Student: The target is the C-type lectin domain of rat C-type lectin domain family 4 member A: SKASWSESEKNCFSMGAHLLVIHSKEEQDFITGILNRDAAYFIGLWDSGHRQWQWVSQTPYNASATFWHKGEPSSDDEKCVIINHLNSGWGWNDIPCSGKQQSVCQM

The starting nanobody, numbered sequentially along the chain, is: QVQLVESGGGLVQPGGSLRLSCAASGFTFRDHAMNWVRQPPGKGLEWVSAISGSNGGTYYADSVEGRFTIIRDNDKKMVYLQMTSLKTEDTAVYYCARVEIYNGIIIIINIAPEGQGTQVTVSS

Structure prediction before any mutation:
């Protein structure tokens, strides 16, 4: 079932969870190894304004531990983050928060 | 083709007991953590319990801890949920699902259930 970013976070919260937070390459590699390459998934990263990226868990954003696709983030009006697979492999992309996607929760 | 088939639901009075079953096929059962989630009437999915594939560790939502027990049988490819001291708020459709556990953290991919679920109704 696909939902907007805020609906996805609400669904995670109802389960005692939050959207996925990725702290390292090892975590990124584990998660991408279990995701469906044909789908995109919201994660718990969002822009609070002017490209101030924030995780839902109060984890500080660490620019040295990011996995953006080449050329991303690409637009100020795309404030929520998905993980998806392109020809260059898995990575992060910013999209409008109103877009409907699958999601990954963590507890 | 992955299949998860839930059964064992029914109508029960408060304080009663039920045992739910989940029969799994189409994947290497012992390698996957399994969970139970539930959907109360008119509400979204609620996580209930999980059991690790590797070390048998069990995890419970606060609302069910002490009343529910998750059990797995790797030889029969079954997961069970033993429910006791049932309350009206336990009324829901119950689903089993595969989950991933990474460094003790339960990761849930695409919350949608894979099976049809089994209805538990607790009413006086």
């Amino acid at each position: 079932s696909k939902a907007s970013w805020s609906e996805s976070e609400k669904n995670c919260f109802s389960m005692g969870a939050h959207l996925l937070v990725i702290h390292s390459k090892e975590e990124q590699d584990f998660i991408t190894g279990i995701l469906n390459r044909d789908a995109a998934y919201f994660i718990g990263l969002w822009d609070s304004g002017h490209r101030q990226w924030q995780w839902v868990s109060q984890t500080p954003y660490n620019a040295s531990a990011t996995f953006w696709h080449k050329g991303e983030p690409s637009s100020d009006d795309e404030k929520c983050v998905i993980i998806n697979h392109l020809n260059s492999g898995w990575g992060w992309n910013d999209i409008p928060c109103s877009g409907k996607q699958q999601s990954v929760c963590q507890m | 083709q992955v299949q998860l088939v839930e059964s064992g639901g029914g109508l029960v009075q408060p304080g009663g007991s039920l045992r739910l079953s989940c029969a799994a096929s189409g994947f290497t059962f012992r390698d996957h953590a399994m969970n139970w989630v539930r959907q109360p009437p008119g509400k979204g999915l609620e996580w209930v319990s999980a059991i690790s594939g590797s070390n048998g560790g069990t995890y419970y939502a606060d609302s069910v801890e002490g009343r529910f027990t998750i059990i797995r049988d790797n030889d029969k490819k079954m997961v069970y949920l033993q429910m006791t001291s049932l309350k009206t708020e336990d009324t829901a459709v119950y689903y089993c699902a595969r989950v991933e556990i990474y460094n003790g953290i339960i990761i849930i991919i695409n919350i949608a259930p894979e099976g049809q679920g089994t209805q538990v109704t607790v009413s006086s």

Tutor: All the structures and binding outcomes here are a model's predictions, not measurements.

Student: What happens with Asn110Ser/Ala112Gly in the binder?

Tutor: Asn110 hydrogen-bonds to the backbone of target Ser1, leans on Gln102 and pairs backbones with Ser103, while Ala112 grazes Ser1. The variant ranks worse, so the start remains the template, the best design so far. Ser110 keeps the backbone pairing and bonds to target Gln102 instead of Ser1. That exchange or glycine's flexibility could be responsible.

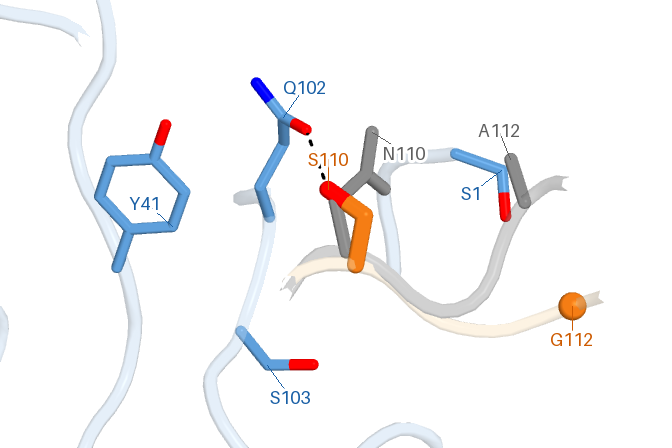
Asn110Ser/Ala112Gly, with old side chains gray, new ones orange, and target Ser1, Tyr41, Gln102 and Ser103 blue. Each close-up shows one of several predicted models, with close polar atoms joined by dashes; the description keeps to bonds found in a majority of the models.

Student: What about Ile105Val?

Tutor: Ile105 rests against target Gln106. The ranking hardly moves, and the template stays. Valine still reaches Gln106, so the extra methyl group seems dispensable, although binder Ile108 loses contact with target Met15.

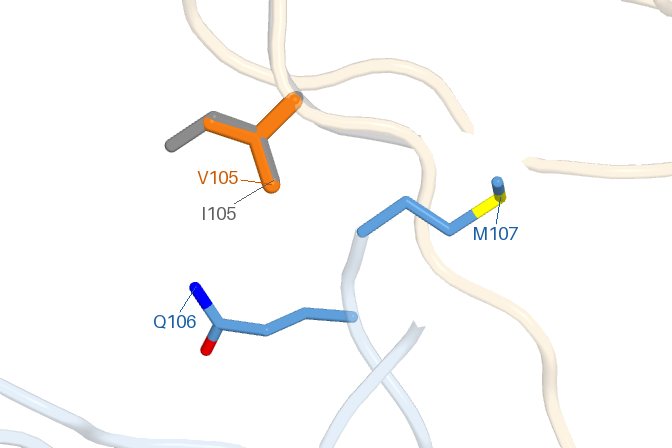
Ile105Val beside target Gln106 and Met107.

Student: How does Glu100Ala fare?

Tutor: Glu100 lies against Ile34 in a target helix. With alanine, the design is more likely to bind, by the model, and becomes the template. Ala100 touches target Phe30 instead. A small nonpolar group may suit this greasy patch, at least in the present template.

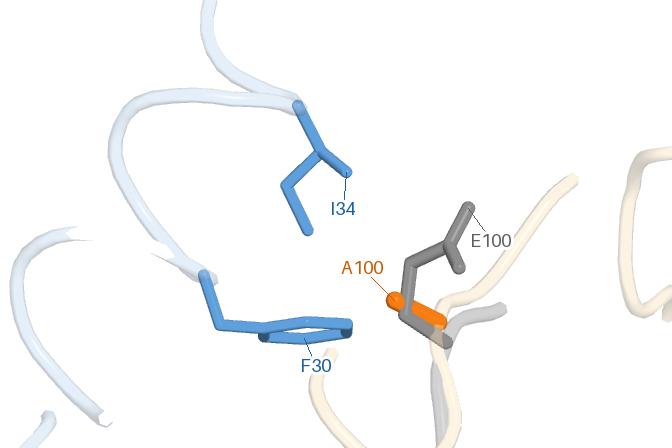
Glu100Ala with target Phe30 and Ile34.

Student: And Tyr102Trp?

Tutor: Tyr102 sits on the same helix, against target Glu27 and Phe30. This swap ranks about the same and isn't kept. Tryptophan also reaches target Glu26, but binder Ile107 loses touch with Phe30, so gain and loss may cancel.

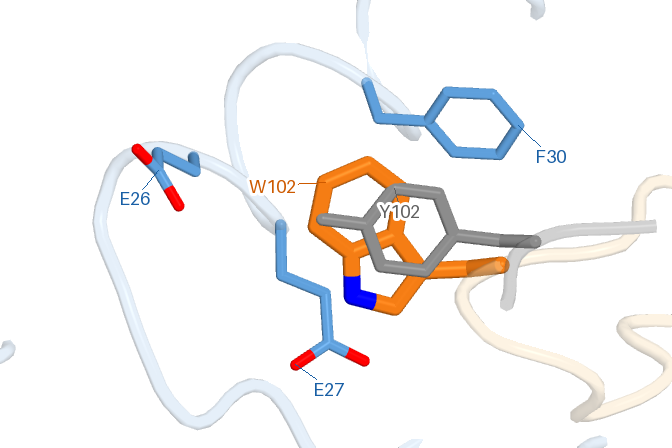
Tyr102Trp alongside target Glu26, Glu27 and Phe30.

Student: What does Ile111Phe/Ala112Asp do?

Tutor: Ile111 touches target Asn11, Met15 and Cys105, and Ala112 touches Ser1. The pair ranks better, and both swaps enter the template. Asp112 hydrogen-bonds to the backbone of target Ser1, while Phe111 retains only Met15 and binder Ile108 loses target Met107. The new bond might outweigh the lost packing, but this round can't separate the swaps.

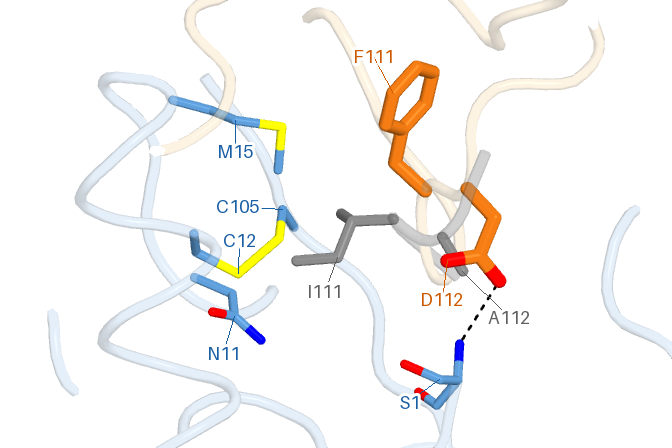
Ile111Phe/Ala112Asp among target Ser1, Asn11, Met15 and Cys105.

Student: Suppose the swap is Ile106Thr?

Tutor: Ile106 lies against target Met107, and their backbones share a hydrogen bond. Threonine leaves the design far less likely to bind, by the model, so isoleucine stays. The model can't place this variant reliably, leaving no contacts to interpret. Possibly a shorter, polar side chain is a poor partner for the nonpolar methionine.

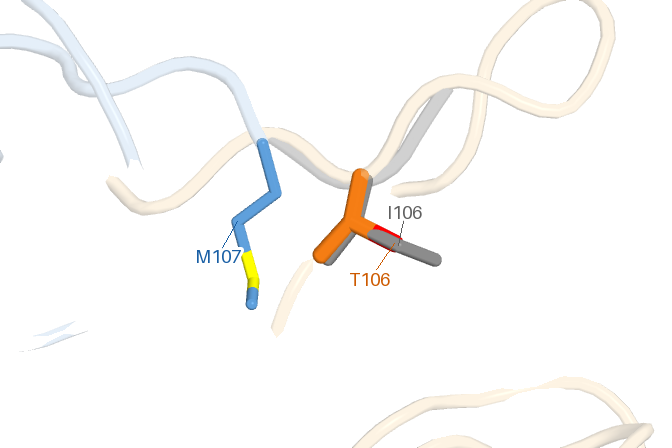
Ile106Thr next to target Met107.

Student: And Ile106Met, at the same position?

Tutor: It replaces the same isoleucine, with its two kinds of contact to target Met107. It ranks far worse and is dropped. Methionine preserves both interactions. Elsewhere, binder Trp47, Ile105 and Ile108 gain contacts while Leu45 loses one, so the contacts don't explain the fall. Isoleucine may help by being both nonpolar and branched near the backbone, which favors an extended strand. Each replacement offers only one of those properties.

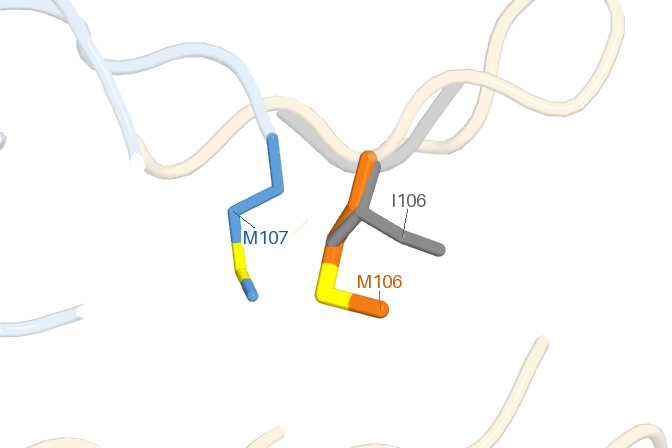
Ile106Met next to target Met107.

Student: Where does Tyr102His land?

Tutor: The template's tyrosine still meets target Glu27 and Phe30. Histidine ranks about level with it, so nothing is carried forward. His102 touches only Phe30, and binder Ile107 loses target Ile31. Perhaps a ring against Phe30 is most of what this position needs.

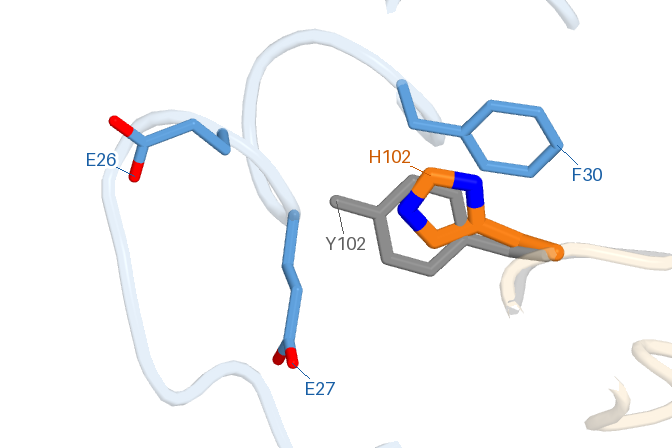
Tyr102His near target Glu26, Glu27 and Phe30.

Student: How about Tyr102Phe/Ile108Leu?

Tutor: Tyr102 has those same contacts, while Ile108 touches target Met15 and pairs backbones with Cys105. There is no clear change in rank, and the template stands. Phe102 covers target Glu26, Glu27 and Phe30. Leu108 keeps isoleucine's contacts and also presses on Cys105, and binder Ile105 picks up target Gln106. The tyrosine hydroxyl looks unnecessary, though the swaps could offset each other.

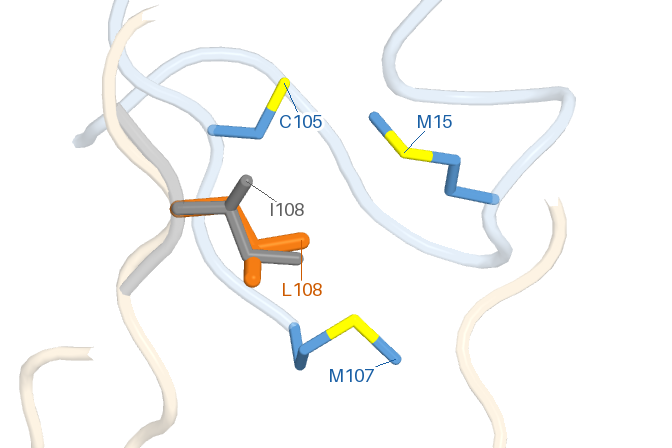
Ile108Leu with target Met15, Cys105 and Met107.

Student: What comes of Ile107Val/Asn110Ser?

Tutor: Ile107 nestles against target Phe30 and Ile31, and Asn110 pairs backbones with Ser103. By the model, this variant is less likely to bind, and it is set aside. Ser110 keeps the pairing, but Val107 reaches only Ile31. Binder Ile108 gains target Met107, while binder Leu45 loses target Met15. Thinner packing on the helix may matter, though Ser110 also appears in the opening round's setback.

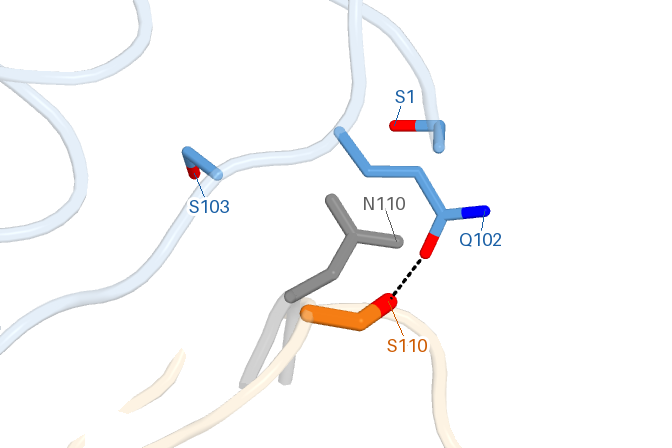
Asn110Ser with target Ser1, Gln102 and Ser103.

Student: What about Ile108Phe?

Tutor: Ile108 contacts target Met15 and has its backbone bond to Cys105. Phenylalanine ranks better and joins the template. It keeps that bond and spreads across target Met15, Cys105 and Met107. As the only swap, it earns the credit, probably because a broad aromatic ring fits well against these sulfur-containing side chains.

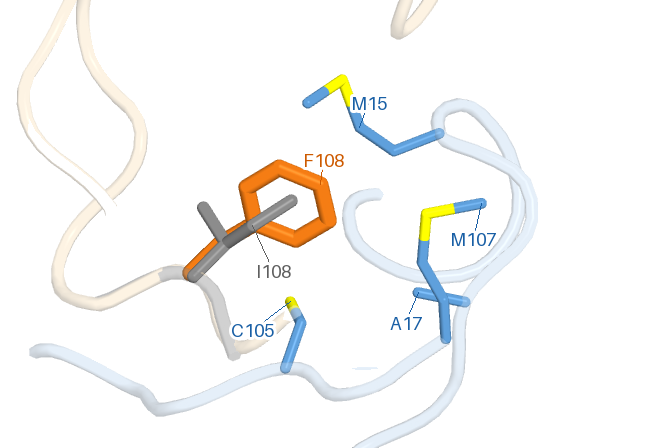
Ile108Phe among target Met15, Ala17, Cys105 and Met107.

Student: How does Phe108Tyr/Asn110Thr compare?

Tutor: Phe108 covers that patch, while Asn110 bonds to the backbones of target Ser1 and Ser103 and touches Gln102. The result ranks far worse, leaving the template unchanged. Tyr108 holds target Cys105 and Met107 but loses Met15. Thr110 adds a bond to Ser103 but gives up Ser1 and Gln102, and binder Ile109 loses target Ile34. A hydroxyl may be unwelcome in the nonpolar patch, although either swap could cause the drop.

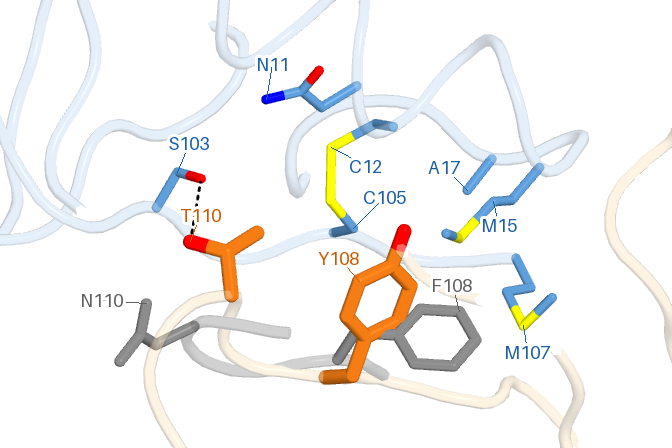
Phe108Tyr/Asn110Thr with target residues including Met15, Ser103, Cys105 and Met107.

Student: And Ala100Glu/Phe111Ile, which restores two starting residues?

Tutor: Ala100 touches target Phe30, and Phe111 has no lasting target contact in this template. The design is more likely to bind, by the model, and becomes the new template. Glu100 returns to target Ile34 and Ile111 meets Asn11. Meanwhile binder Tyr102, Ile107 and Asn110 lose their packing against target Glu27, Ile31 and Gln102, respectively. Since alanine ranks better as a lone swap earlier, Ile111 may drive this gain, or the preference at 100 may depend on its surroundings. The round doesn't settle which.

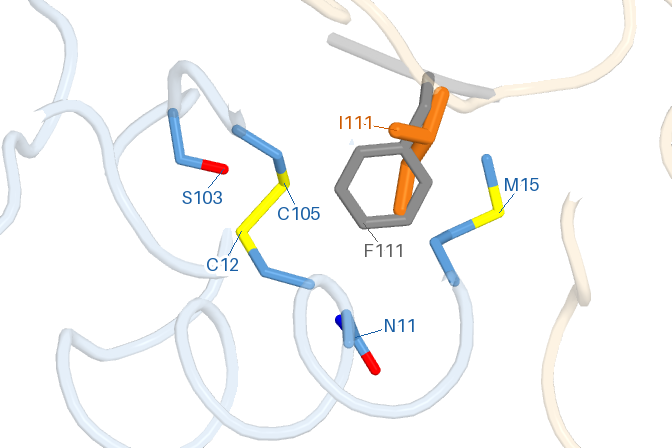
Phe111Ile near target Asn11, Met15, Ser103 and Cys105.

Student: What is the effect of Ile107Leu/Asp112Asn?

Tutor: Ile107 now only skims target Phe30, Ile31 and the stretch from Val104 to Gln106. Asp112 lies against target Ser1, bonding to both its backbone and its side chain. The pair ranks worse and isn't kept. Leu107 settles against Phe30 and Gln106, but Asn112 retains only the side-chain bond. Binder Ile105 gains target Gln106, while binder Val37 and Phe108 lose target Met15 and Ala17, respectively. A looser hold on Ser1 or a shifted binder loop could explain it.

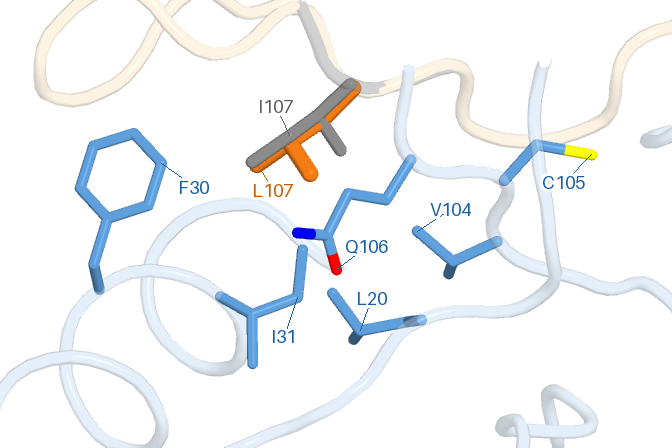
Ile107Leu with target residues including Phe30, Ile31 and Gln106.

Student: How does Ile105Val do on this template?

Tutor: Here Ile105 just brushes target Gln106 and Met107. The rank is essentially unchanged, so isoleucine remains. Valine makes the same faint contacts, which suggests a position at the rim of the interface.

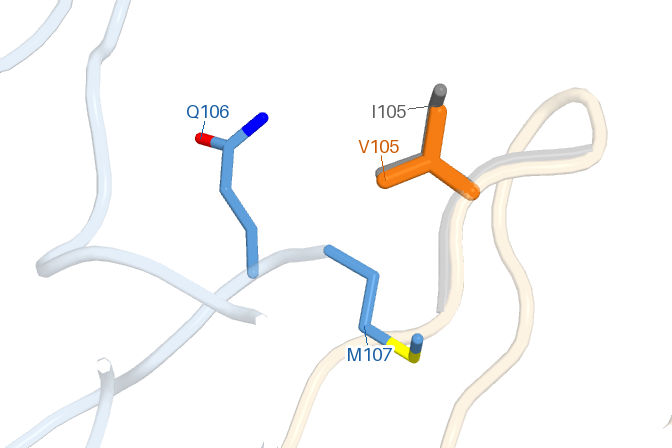
Ile105Val near target Gln106 and Met107.

Student: What happens with Phe108Ile/Ile111Trp?

Tutor: Phe108 spans target Met15, Ala17, Cys105 and Met107, and Ile111 touches Asn11. This variant is far less likely to bind, by the model, and the template holds. Ile108 keeps the backbone bond and both methionines but no longer presses on Ala17 or Cys105. Trp111 meets target Met15 and Cys105 instead of Asn11, and binder Ile107 regains target Ile31. Losing the ring at 108 probably hurts, given the earlier lone swap, and tryptophan's bulk may add to the cost.

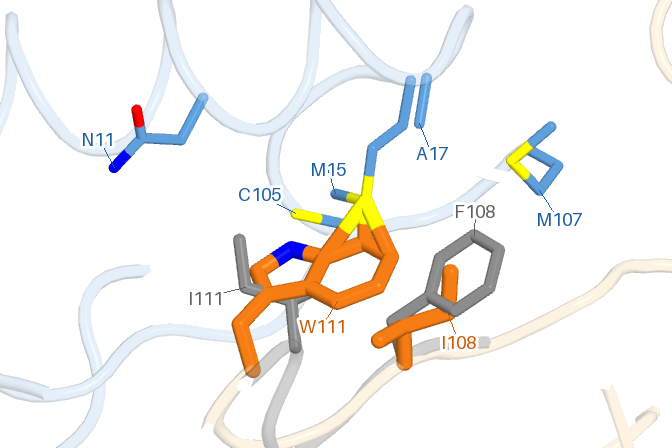
Phe108Ile/Ile111Trp among target Asn11, Met15, Ala17, Cys105 and Met107.

Student: And Tyr102Arg/Ile105Asn?

Tutor: Tyr102 rests on target Phe30, while Ile105 lightly touches Gln106 and Met107. Together the swaps rank far worse, and neither is kept. No dependable bound structure emerges, so any reason is tentative. The tolerated replacements are all aromatic at 102 and nonpolar at 105, and this pair departs from both patterns.

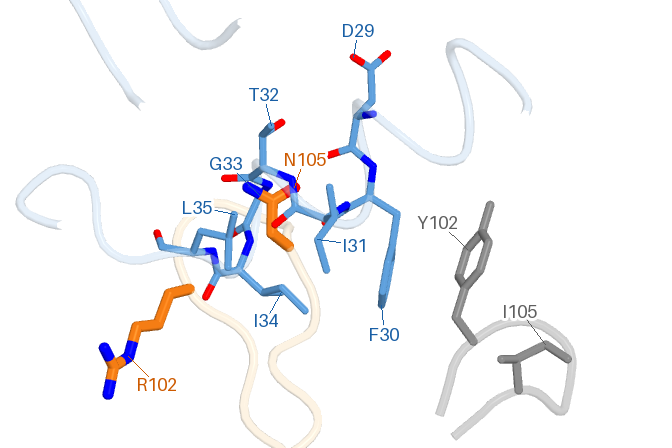
Tyr102Arg/Ile105Asn laid onto the template's pose, beside target Asp29 through Leu35.

Student: Which design ranks best overall?

Tutor: It is the template left by the Ala100Glu/Phe111Ile round: QVQLVESGGGLVQPGGSLRLSCAASGFTFRDHAMNWVRQPPGKGLEWVSAISGSNGGTYYADSVEGRFTIIRDNDKKMVYLQMTSLKTEDTAVYYCARVEIYNGIIIFINIDPEGQGTQVTVSS

It differs from the start only by Ile108Phe/Ala112Asp, yet it ranks far better, and its interface is predicted with confidence.

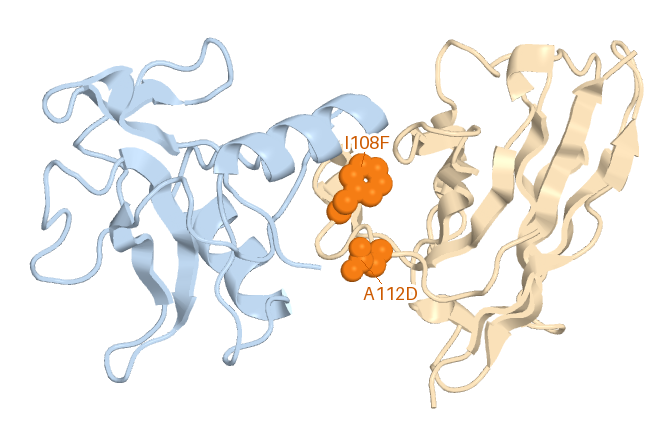
The whole final complex, with the target pale blue, the binder pale orange, and the Ile108Phe/Ala112Asp side chains as orange spheres.

Student: So what does this target want from a binder?

Tutor: The predictions favor an extended, largely nonpolar stretch whose backbone pairs with the target's, binder 106 with Met107 and binder 108 with Cys105. The clearest side-chain preferences are isoleucine at 106 and phenylalanine at 108, where the ring covers target Met15, Ala17, Cys105 and Met107. Binder Val37 and Trp47 share that patch, binder Leu45 bonds through its backbone to target Ser14, and binder Ile109 sits against target Ile34, Leu35 and Tyr41, though none of these four is varied.

The predictions also favor an aromatic ring at binder 102 against target Phe30. Aspartate at 112, bonding to target Ser1, and isoleucine at 111, beside target Asn11, look favorable too, but that evidence comes from paired swaps. Binder 105 accepts isoleucine or valine, and the choice between alanine and glutamate at 100 remains open.

The swaps to avoid, by the model, are threonine or methionine at 106 and a return to isoleucine at 108. More tentatively, because they rank worse only in pairs, avoid tyrosine at 108, tryptophan at 111, arginine at 102 with asparagine at 105, and replacing Ile107, Asn110 or Asp112.